Designing an antibody against alanine--tRNA ligase

An arginine in a glycine-rich loop is the most distinctive residue of this site, which also includes a hydrophobic patch on the neighbouring strands. The target is alanine--tRNA ligase from Gammaproteobacteria, possibly just one domain of it, and the binder is an antibody Fv. All structures here are computed, and every outcome is inferred from them without any measurement.

Target: MKNKLGRAVILLGSVHEDKVVLVAGVTKDLTGQLKAGDLMKQAAAAVGGKGGGRPDMAQGGGVDAGALDSALALAVPFVEQGI

Starting design: VH: QVQLTESGPGLVAPSQSLSITCTVSGFSLSFYEVHWVRQPPGKGLEWLVVINPFGETYYNSALKSRLSISKDNSKSQVFLKMNSLQTDDTAMYYCARLLGDYYWGQGTTLTVSS VL: DIELTQSPATLSVTPGDSVSLSCRASQSVDSYLHWYQQKSHESPRLLIKYASELDSGIPSRFSGSGSGTDFTLSINSVETEDFGMYFCQQALTSPATFGGGTKLEIK

Computed backbone of the complex, before any changes:
């Protein structure tokens, strides 16, 4: 499952064996304003887990597969507030 | 269980090309980036290249003209190519996950010798 | 590329000594600095991530400090299993460069 907010920010998620795996990306021209690790902290918390990474790439997940769509929806307000 | 396994030719003559495969299990290349790192005998670690979940690639600047990386997500394989091999390319070659959780392959030795 | 300089190149100590290893970056990497241990014929083992976070299963005698360009790995009361190579790695951006290493050896 994939949720793109524009050419500069990506948040992807999938369910594997009843667990959520997430990956976030931010292009280098935006990492001064938006950090993939900050988005991942929010998204992973929404699926009952943890995550992190570096400014341009972060990974995480959790156990609440039913919350995946809600977690992916966090990317829009994250981008709007950071630019 | 997360596992990364390198396979390569072992011995190659100078001026030829290297092709090494990293086969991964326990995770999807659609969600995890994979790095290549080498270590000459008795020396330090040298990072080579990464391919990320989005297909983006970043190369060691000193080696970029000789390196290429690709992957096949459906086969769970990452491919490293290096051209114009010389004896100082002799090293242990590792594939690894180096973000979030950290996993290293056991490595495969490349010897470049006449 | 961001260069990492480790010092000293070799550190000879007796078990029970406390030691500090230095890593200096050519430009700021904030706290995106990792430390690895590598013993002969083994793959590297992560010790410290993000300058100061101890990885799971790593003994508490290891600790890390620093930010920006200057980083320190400390080992309180070195044990015999601690001898080997230690590398720092910057994890802020690609290329993810490594330092040249410090060899910790028995005196």
């Amino acid at each position: 499952m994939k949720n793109k907010l524009g050419r500069a920010v990506i948040l992807l998620g999938s369910v594997h064996e009843d667990k959520v795996v997430l990956v976030a990306g931010v292009t280098k021209d935006l990492t001064g304003q938006l950090k993939a690790g900050d988005l991942m902290k929010q998204a992973a918390a929404a699926v009952g887990g943890k995550g992190g990474g570096r400014p341009d790439m972060a990974q995480g997940g959790g156990v609440d597969a039913g919350a995946l769509d809600s977690a992916l929806a966090l990317a829009v307000p994250f981008v709007e507030q950071g630019i | 269980q997360v596992q990364l396994t390198e396979s390569g030719p072992g011995l190659v003559a100078p001026s030829q090309s290297l092709s090494i495969t990293c086969t991964v299990s326990g995770f999807s290349l659609s969600f995890y980036e994979v790095h290549w790192v080498r270590q000459p005998p008795g020396k330090g670690l040298e990072w080579l290249v990464v391919i990320n979940p989005f297909g983006e690639t970043y190369y060691n600047s000193a080696l970029k003209s000789r390196l290429s990386i690709s992957k096949d997500n459906s086969k769970s394989q990452v491919f490293l190519k290096m051209n114009s091999l010389q004896t100082d390319d002799t090293a242990m070659y590792y594939c690894a996950r180096l973000l979030g959780d950290y996993y290293w392959g056991q490595g495969t030795t490349l010897t470049v010798s006449s | 590329d961001i260069e990492l300089t480790q010092s000293p190149a070799t550190l000879s100590v007796t078990p029970g000594d406390s030691v500090s290893l230095s890593c200096r970056a050519s430009q700021s990497v904030d706290s995106y600095l990792h430390w690895y241990q590598q013993k002969s014929h083994e793959s590297p083992r992560l010790l410290i991530k993000y300058a100061s976070e101890l990885d799971s299963g790593i003994p508490s005698r290891f600790s890390g400090s620093g930010s920006g360009t200057d980083f320190t790995l400390s080992i309180n009361s070195v044990e015999t299993e601690d001898f080997g190579m230690y590398f720092c790695q910057q994890a802020l951006t690609s290329p993810a460069t490594f330092g040249g290493g410090t060899k910790l050896e028995i005196k």

H: and L: mark the binder's heavy and light chains, and unprefixed residues belong to the target. Numbering is sequential along each chain and follows no antibody scheme. Each design is made from the running best and compared with it.

What does H:P53→T/L:S94→N do to the starting design? H:P53, in CDR-H2, rests against M57, and L:S94, in CDR-L3, grazes K28.

Prediction: Affinity is about unchanged, and the start remains the running best. The threonine meets V23, which H:F54 lets go, and the asparagine brushes R54. Contacts seem to be traded with little net gain.

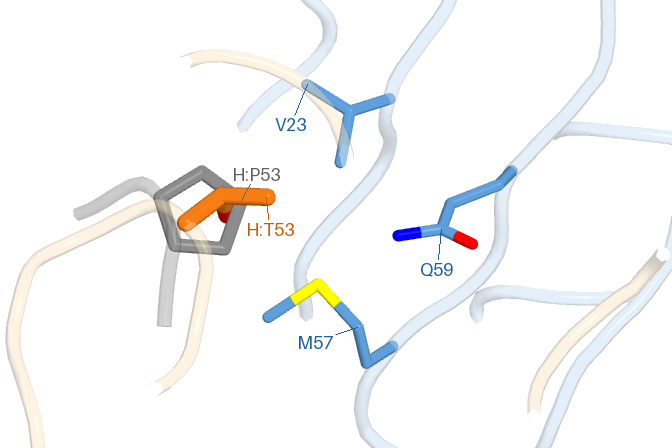
H:P53→T near V23, M57 and Q59, with the old side chain gray, the new one orange and target residues blue. Throughout, dashed lines are the polar contacts of just the one model drawn; some don't hold up in repeat predictions, and the text doesn't count them.

What happens with H:Y32→N alone? This CDR-H1 tyrosine leans on Q59.

Prediction: The mutation is predicted to strengthen binding and becomes the running best. The asparagine only skims Q59, while the L:S94 backbone gains a hydrogen bond to K28 and L:Y50 loses one to the G53 backbone. These contacts do not clearly explain the gain, though a smaller side chain may let the binder settle differently.

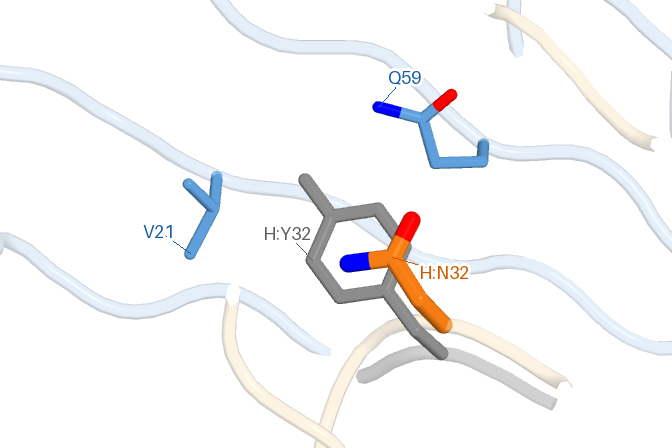
H:Y32→N beside V21 and Q59.

How does H:G100→F/L:T93→D fare? The CDR-H3 glycine hardly reaches Q59, and the CDR-L3 threonine now makes only slight contact with K28.

Prediction: Predicted affinity rises, and both mutations are carried forward. The phenylalanine covers K50, G51, G52 and Q59, and the aspartate forms a salt bridge with K28. L:Y50 regains its bond to G53, while L:S94 loses its bond to K28. Glycines leave backbone exposed for a flat ring to lie on, and an acid complements lysine, so either change could contribute.

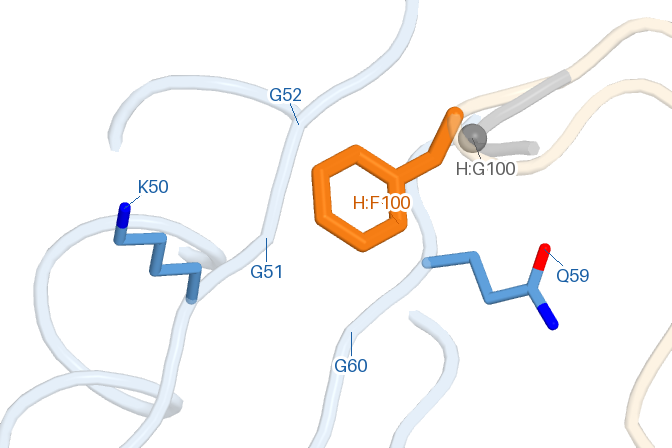
H:G100→F with K50, G51, G52, Q59 and G60.

What about H:L99→I/L:Y32→R/L:Y50→H? H:L99 sits against G53, M57, A58 and Q59. L:Y32 lies along R54 and P55, and L:Y50 hydrogen-bonds to the G53 backbone.

Prediction: The trio is predicted to weaken binding greatly and is dropped. No reliable bound structure emerges, so the new contacts are unknown. Placing an arginine near R54 may cause repulsion, but any of the mutations could be responsible.

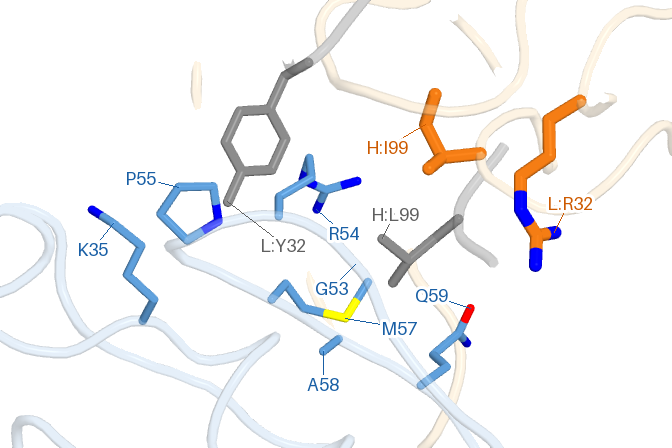
H:L99→I/L:Y32→R with G53, R54, P55, M57 and Q59.

What comes of H:F31→Y/H:F100→T/L:Y32→H? H:F31, in CDR-H1, nestles among L12, G13, S14, V21, L22 and V23. H:F100 covers K50 to G52 and Q59, and L:Y32 meets R54 and P55.

Prediction: Predicted affinity falls sharply, so the running best stands. H:Y31 hydrogen-bonds to S14 but leaves L22, the threonine bonds to Q59 but uncovers K50 and G51, and the histidine loses P55. The new hydrogen bonds apparently cannot repay the lost packing.

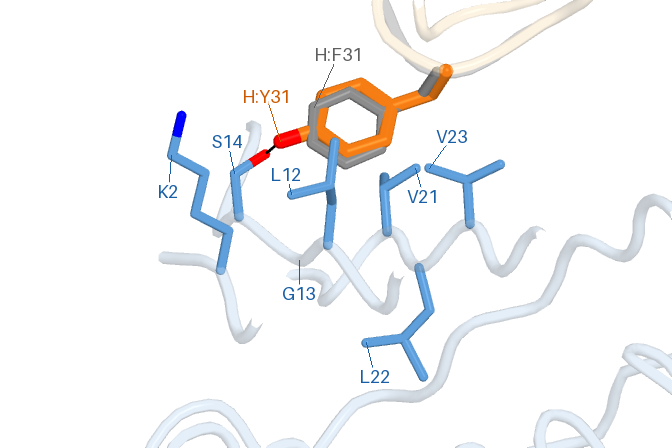
H:F31→Y among L12, G13, S14, V21, L22 and V23.

How does the site respond to H:F100→R/L:L92→R? These replace the ring over K50 to G52 and a CDR-L3 leucine that touches P55.

Prediction: The pair is predicted to be very harmful and is set aside. H:R100 bonds to the Q59 backbone but abandons K50 to G52. L:R92 lands near the like charge of K35, and the salt bridge from L:D93 to K28 disappears. Added positive charge probably suits this lysine-bearing surface poorly.

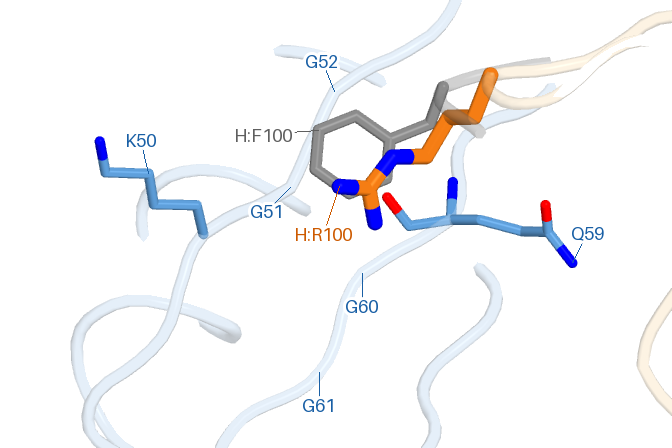
H:F100→R with K50, G51, G52 and Q59.

What is the effect of H:F31→W/H:N52→D/H:Y58→R? H:F31 occupies the patch around L12 and V23, while in CDR-H2, H:N52 contacts M57 and H:Y58 contacts K28.

Prediction: Binding is predicted to weaken, and none of these is kept. The tryptophan and aspartate retain their predecessors' partners. The arginine forms a salt bridge with D56 but sits close to K28, and H:F54 slips off G25. Repulsion from K28 is one possible cause, as is the cost of a charge against hydrophobic M57.

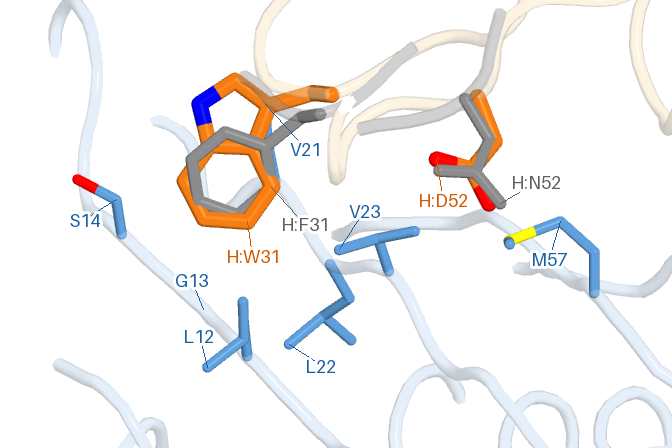
H:F31→W/H:N52→D with L12, S14, V21, V23 and M57.

Where does H:F100→T/L:S94→G lead? The phenylalanine spans K50 to G52 and Q59, whereas the serine lightly touches K28 and R54.

Prediction: Predicted affinity drops, leaving the running best in place. The threonine hydrogen-bonds to the G52 backbone and keeps Q59, but no longer covers K50 or G51. The glycine makes only faint contact with R54 and D56. Losing the ring is a likely cost, although glycine may also loosen CDR-L3.

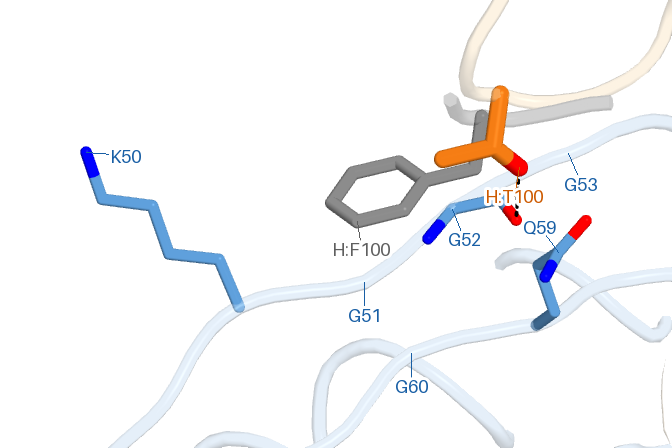
H:F100→T with K50, G51, G52, G53 and Q59.

What follows from L:L92→S/L:P95→Q/L:A96→F, all in CDR-L3? The leucine rests on P55, and the proline and alanine have no lasting contact with the target.

Prediction: The set is predicted to be helpful and becomes the running best. L:S92 keeps little contact with P55 and L:Q95 has no steady partner, but L:F96 lies against R54. The L:D93 backbone now hydrogen-bonds to R54, and L:S94 to both R54 and D56. An aromatic face suits arginine, and removing proline may let the loop reshape, though the credit cannot be divided.

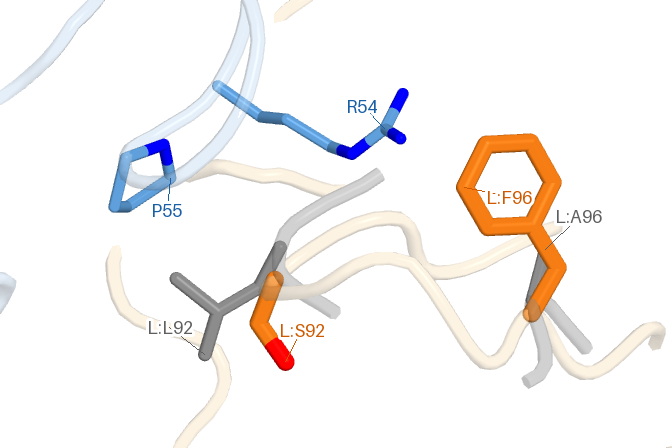
L:L92→S/L:A96→F beside R54 and P55.

What does the extra hydroxyl of H:F100→Y do? In the running best, this ring lies over K50, G51 and G52.

Prediction: The mutation is predicted to be harmless but brings no clear gain, so phenylalanine stays. Tyrosine covers the same stretch and also reaches Q59, suggesting that the shared ring is what counts.

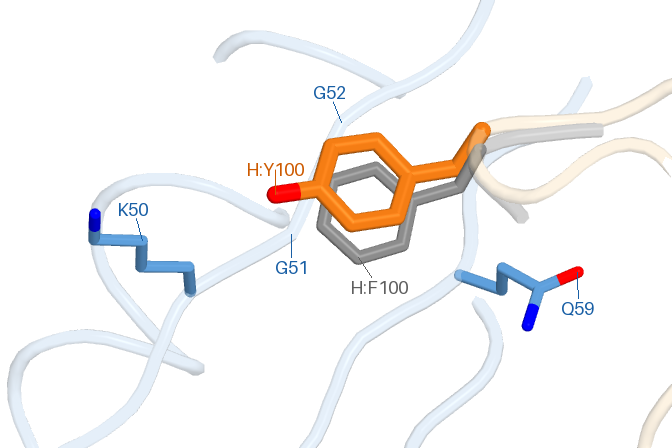
H:F100→Y with K50, G51, G52 and Q59.

How does H:E33→D/H:F100→H/L:Y32→F turn out? H:E33 forms a salt bridge with R54, H:F100 covers K50 to G52, and L:Y32 flanks R54 and P55.

Prediction: Predicted affinity falls steeply, and the design is discarded. The aspartate keeps the salt bridge, but the histidine merely grazes Q59 and L:F32 only brushes G53. L:D93 and L:S94 lose their hydrogen bonds to R54. Individually conservative changes seem together to loosen the hold on the target loop.

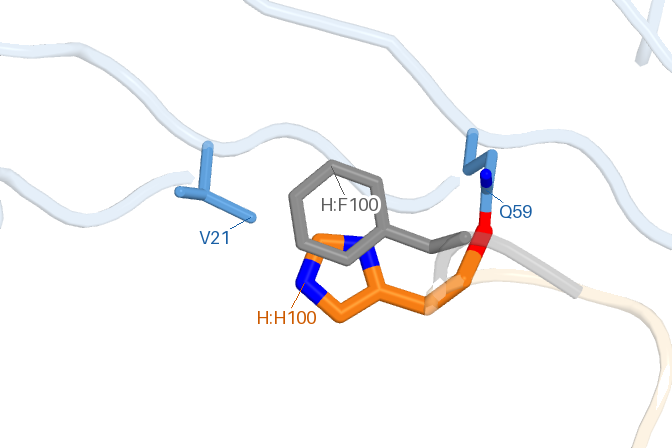
H:F100→H near V21 and Q59, with the old binder superimposed on the new pose.

What about H:F31→Y/L:Y32→E? The first residue sits in the strand patch, and the second lies along R54 and P55.

Prediction: The pair is predicted to be harmful and is not kept. H:Y31 retains the patch and adds hydrogen bonds to S14 and the G13 backbone. The glutamate still touches R54 and P55, without forming a salt bridge. The contacts leave the decline unexplained, though burying polar groups may cost more than it returns.

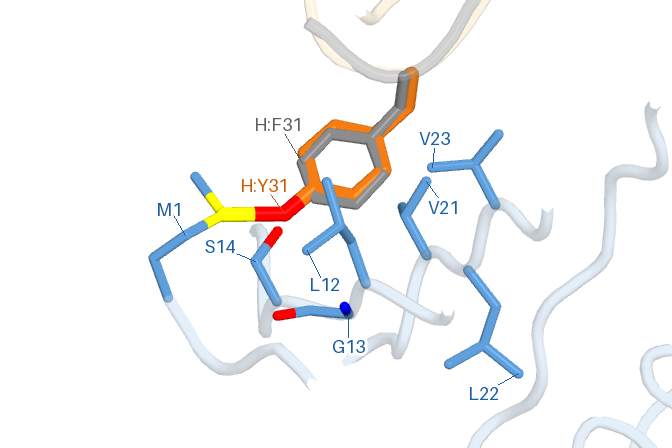
H:F31→Y with L12, G13, S14, V21 and V23.

What does L:S94→F do on its own? The serine hydrogen-bonds to R54 and D56.

Prediction: It is predicted to weaken binding, so serine stays. The ring touches K28, T31 and D56, but the serine's hydrogen bonds are gone, as is the bond from the L:D93 backbone to R54. Bulk here probably disrupts the polar network in the reshaped loop.

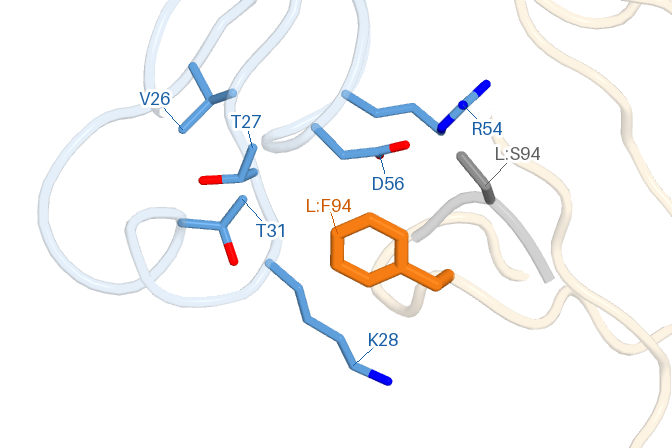
L:S94→F with K28, T31, R54 and D56.

What results from H:N32→Y/L:D93→T/L:S94→R? H:N32 now hydrogen-bonds to Q59, L:D93 pairs with K28 and bonds to R54, and L:S94 bonds to R54 and D56.

Prediction: Predicted affinity falls a long way, and the running best holds. The tyrosine contacts V21 and Q59, the threonine scarcely reaches R54, and the arginine forms a salt bridge with D56. That bridge seems a poor exchange for the K28 pairing and the hydrogen bonds, and restoring tyrosine also undoes an earlier predicted gain.

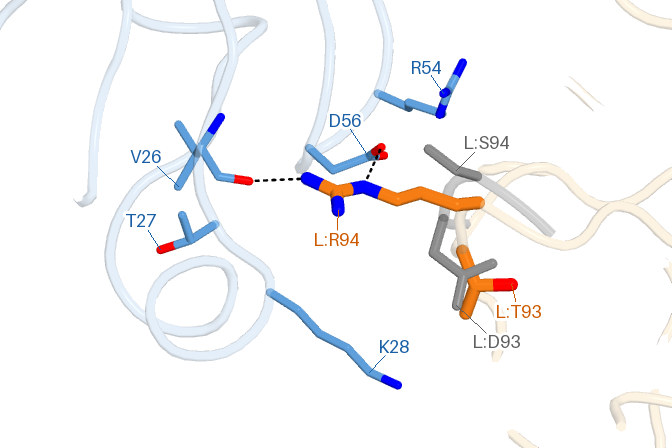
L:S94→R/L:D93→T with K28, R54 and D56.

How does H:L99→I/L:Y32→D/L:S92→L fare? H:L99 fits against G53 and M57 to Q59, L:Y32 meets R54 and P55, and L:S92 skims P55.

Prediction: The combination is predicted to be very harmful and is dropped. The complex cannot be modelled with confidence, so contacts offer no explanation. The other design with this problem also combined H:L99→I with a charged replacement for L:Y32, making both suspect.

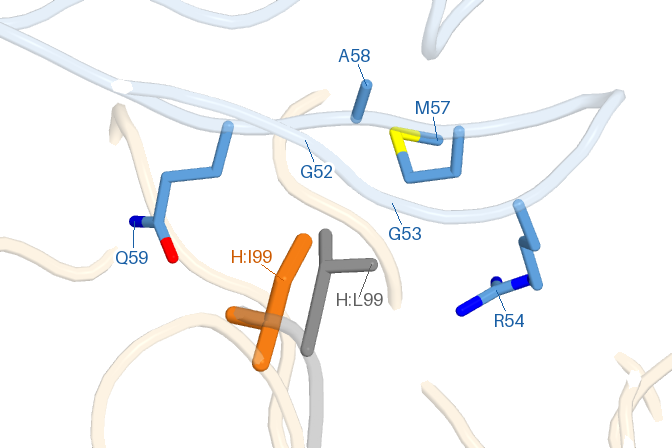
H:L99→I with G53, M57, A58 and Q59, the variant superimposed on the earlier design's pose.

The best design overall carries H:Y32→N/H:G100→F/L:L92→S/L:T93→D/L:P95→Q/L:A96→F. Its interface is modelled with confidence, and its predicted binding is far stronger than that of the start.

Final design: VH: QVQLTESGPGLVAPSQSLSITCTVSGFSLSFNEVHWVRQPPGKGLEWLVVINPFGETYYNSALKSRLSISKDNSKSQVFLKMNSLQTDDTAMYYCARLLFDYYWGQGTTLTVSS VL: DIELTQSPATLSVTPGDSVSLSCRASQSVDSYLHWYQQKSHESPRLLIKYASELDSGIPSRFSGSGSGTDFTLSINSVETEDFGMYFCQQASDSQFTFGGGTKLEIK

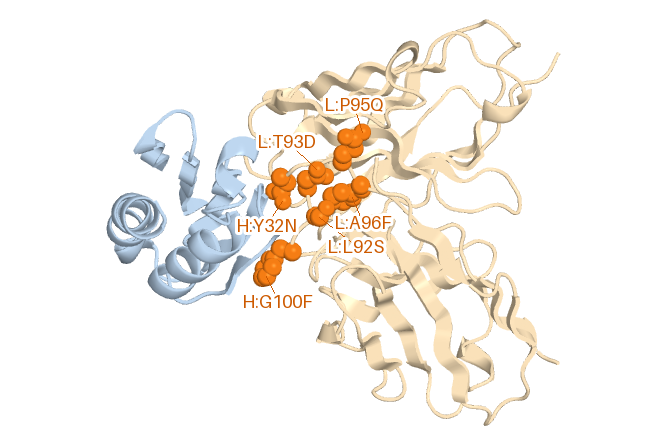
The whole final complex, with the target pale blue, the binder pale orange and side chains that differ from the start as orange spheres.

What does this target want from a binder? The predictions favor surrounding R54 with an acid at H:33, aromatic rings at L:32 and L:96, and a small hydrogen-bonding serine at L:94 that also reaches D56. They favor aspartate at L:93 for K28, asparagine over tyrosine at H:32 beside Q59, and phenylalanine or tyrosine at H:100 over K50 to G52. H:F31 and H:F54 cover the hydrophobic strands, while H:L99 and L:Y50 hold G53.

The predictions argue against bulk at L:94, positive charge near K28 or K35, and trading ring packing for isolated hydrogen bonds. Every design that replaced H:F31, H:L99 or L:Y32 lost predicted affinity, although those mutations always came with others, so their separate costs remain uncertain.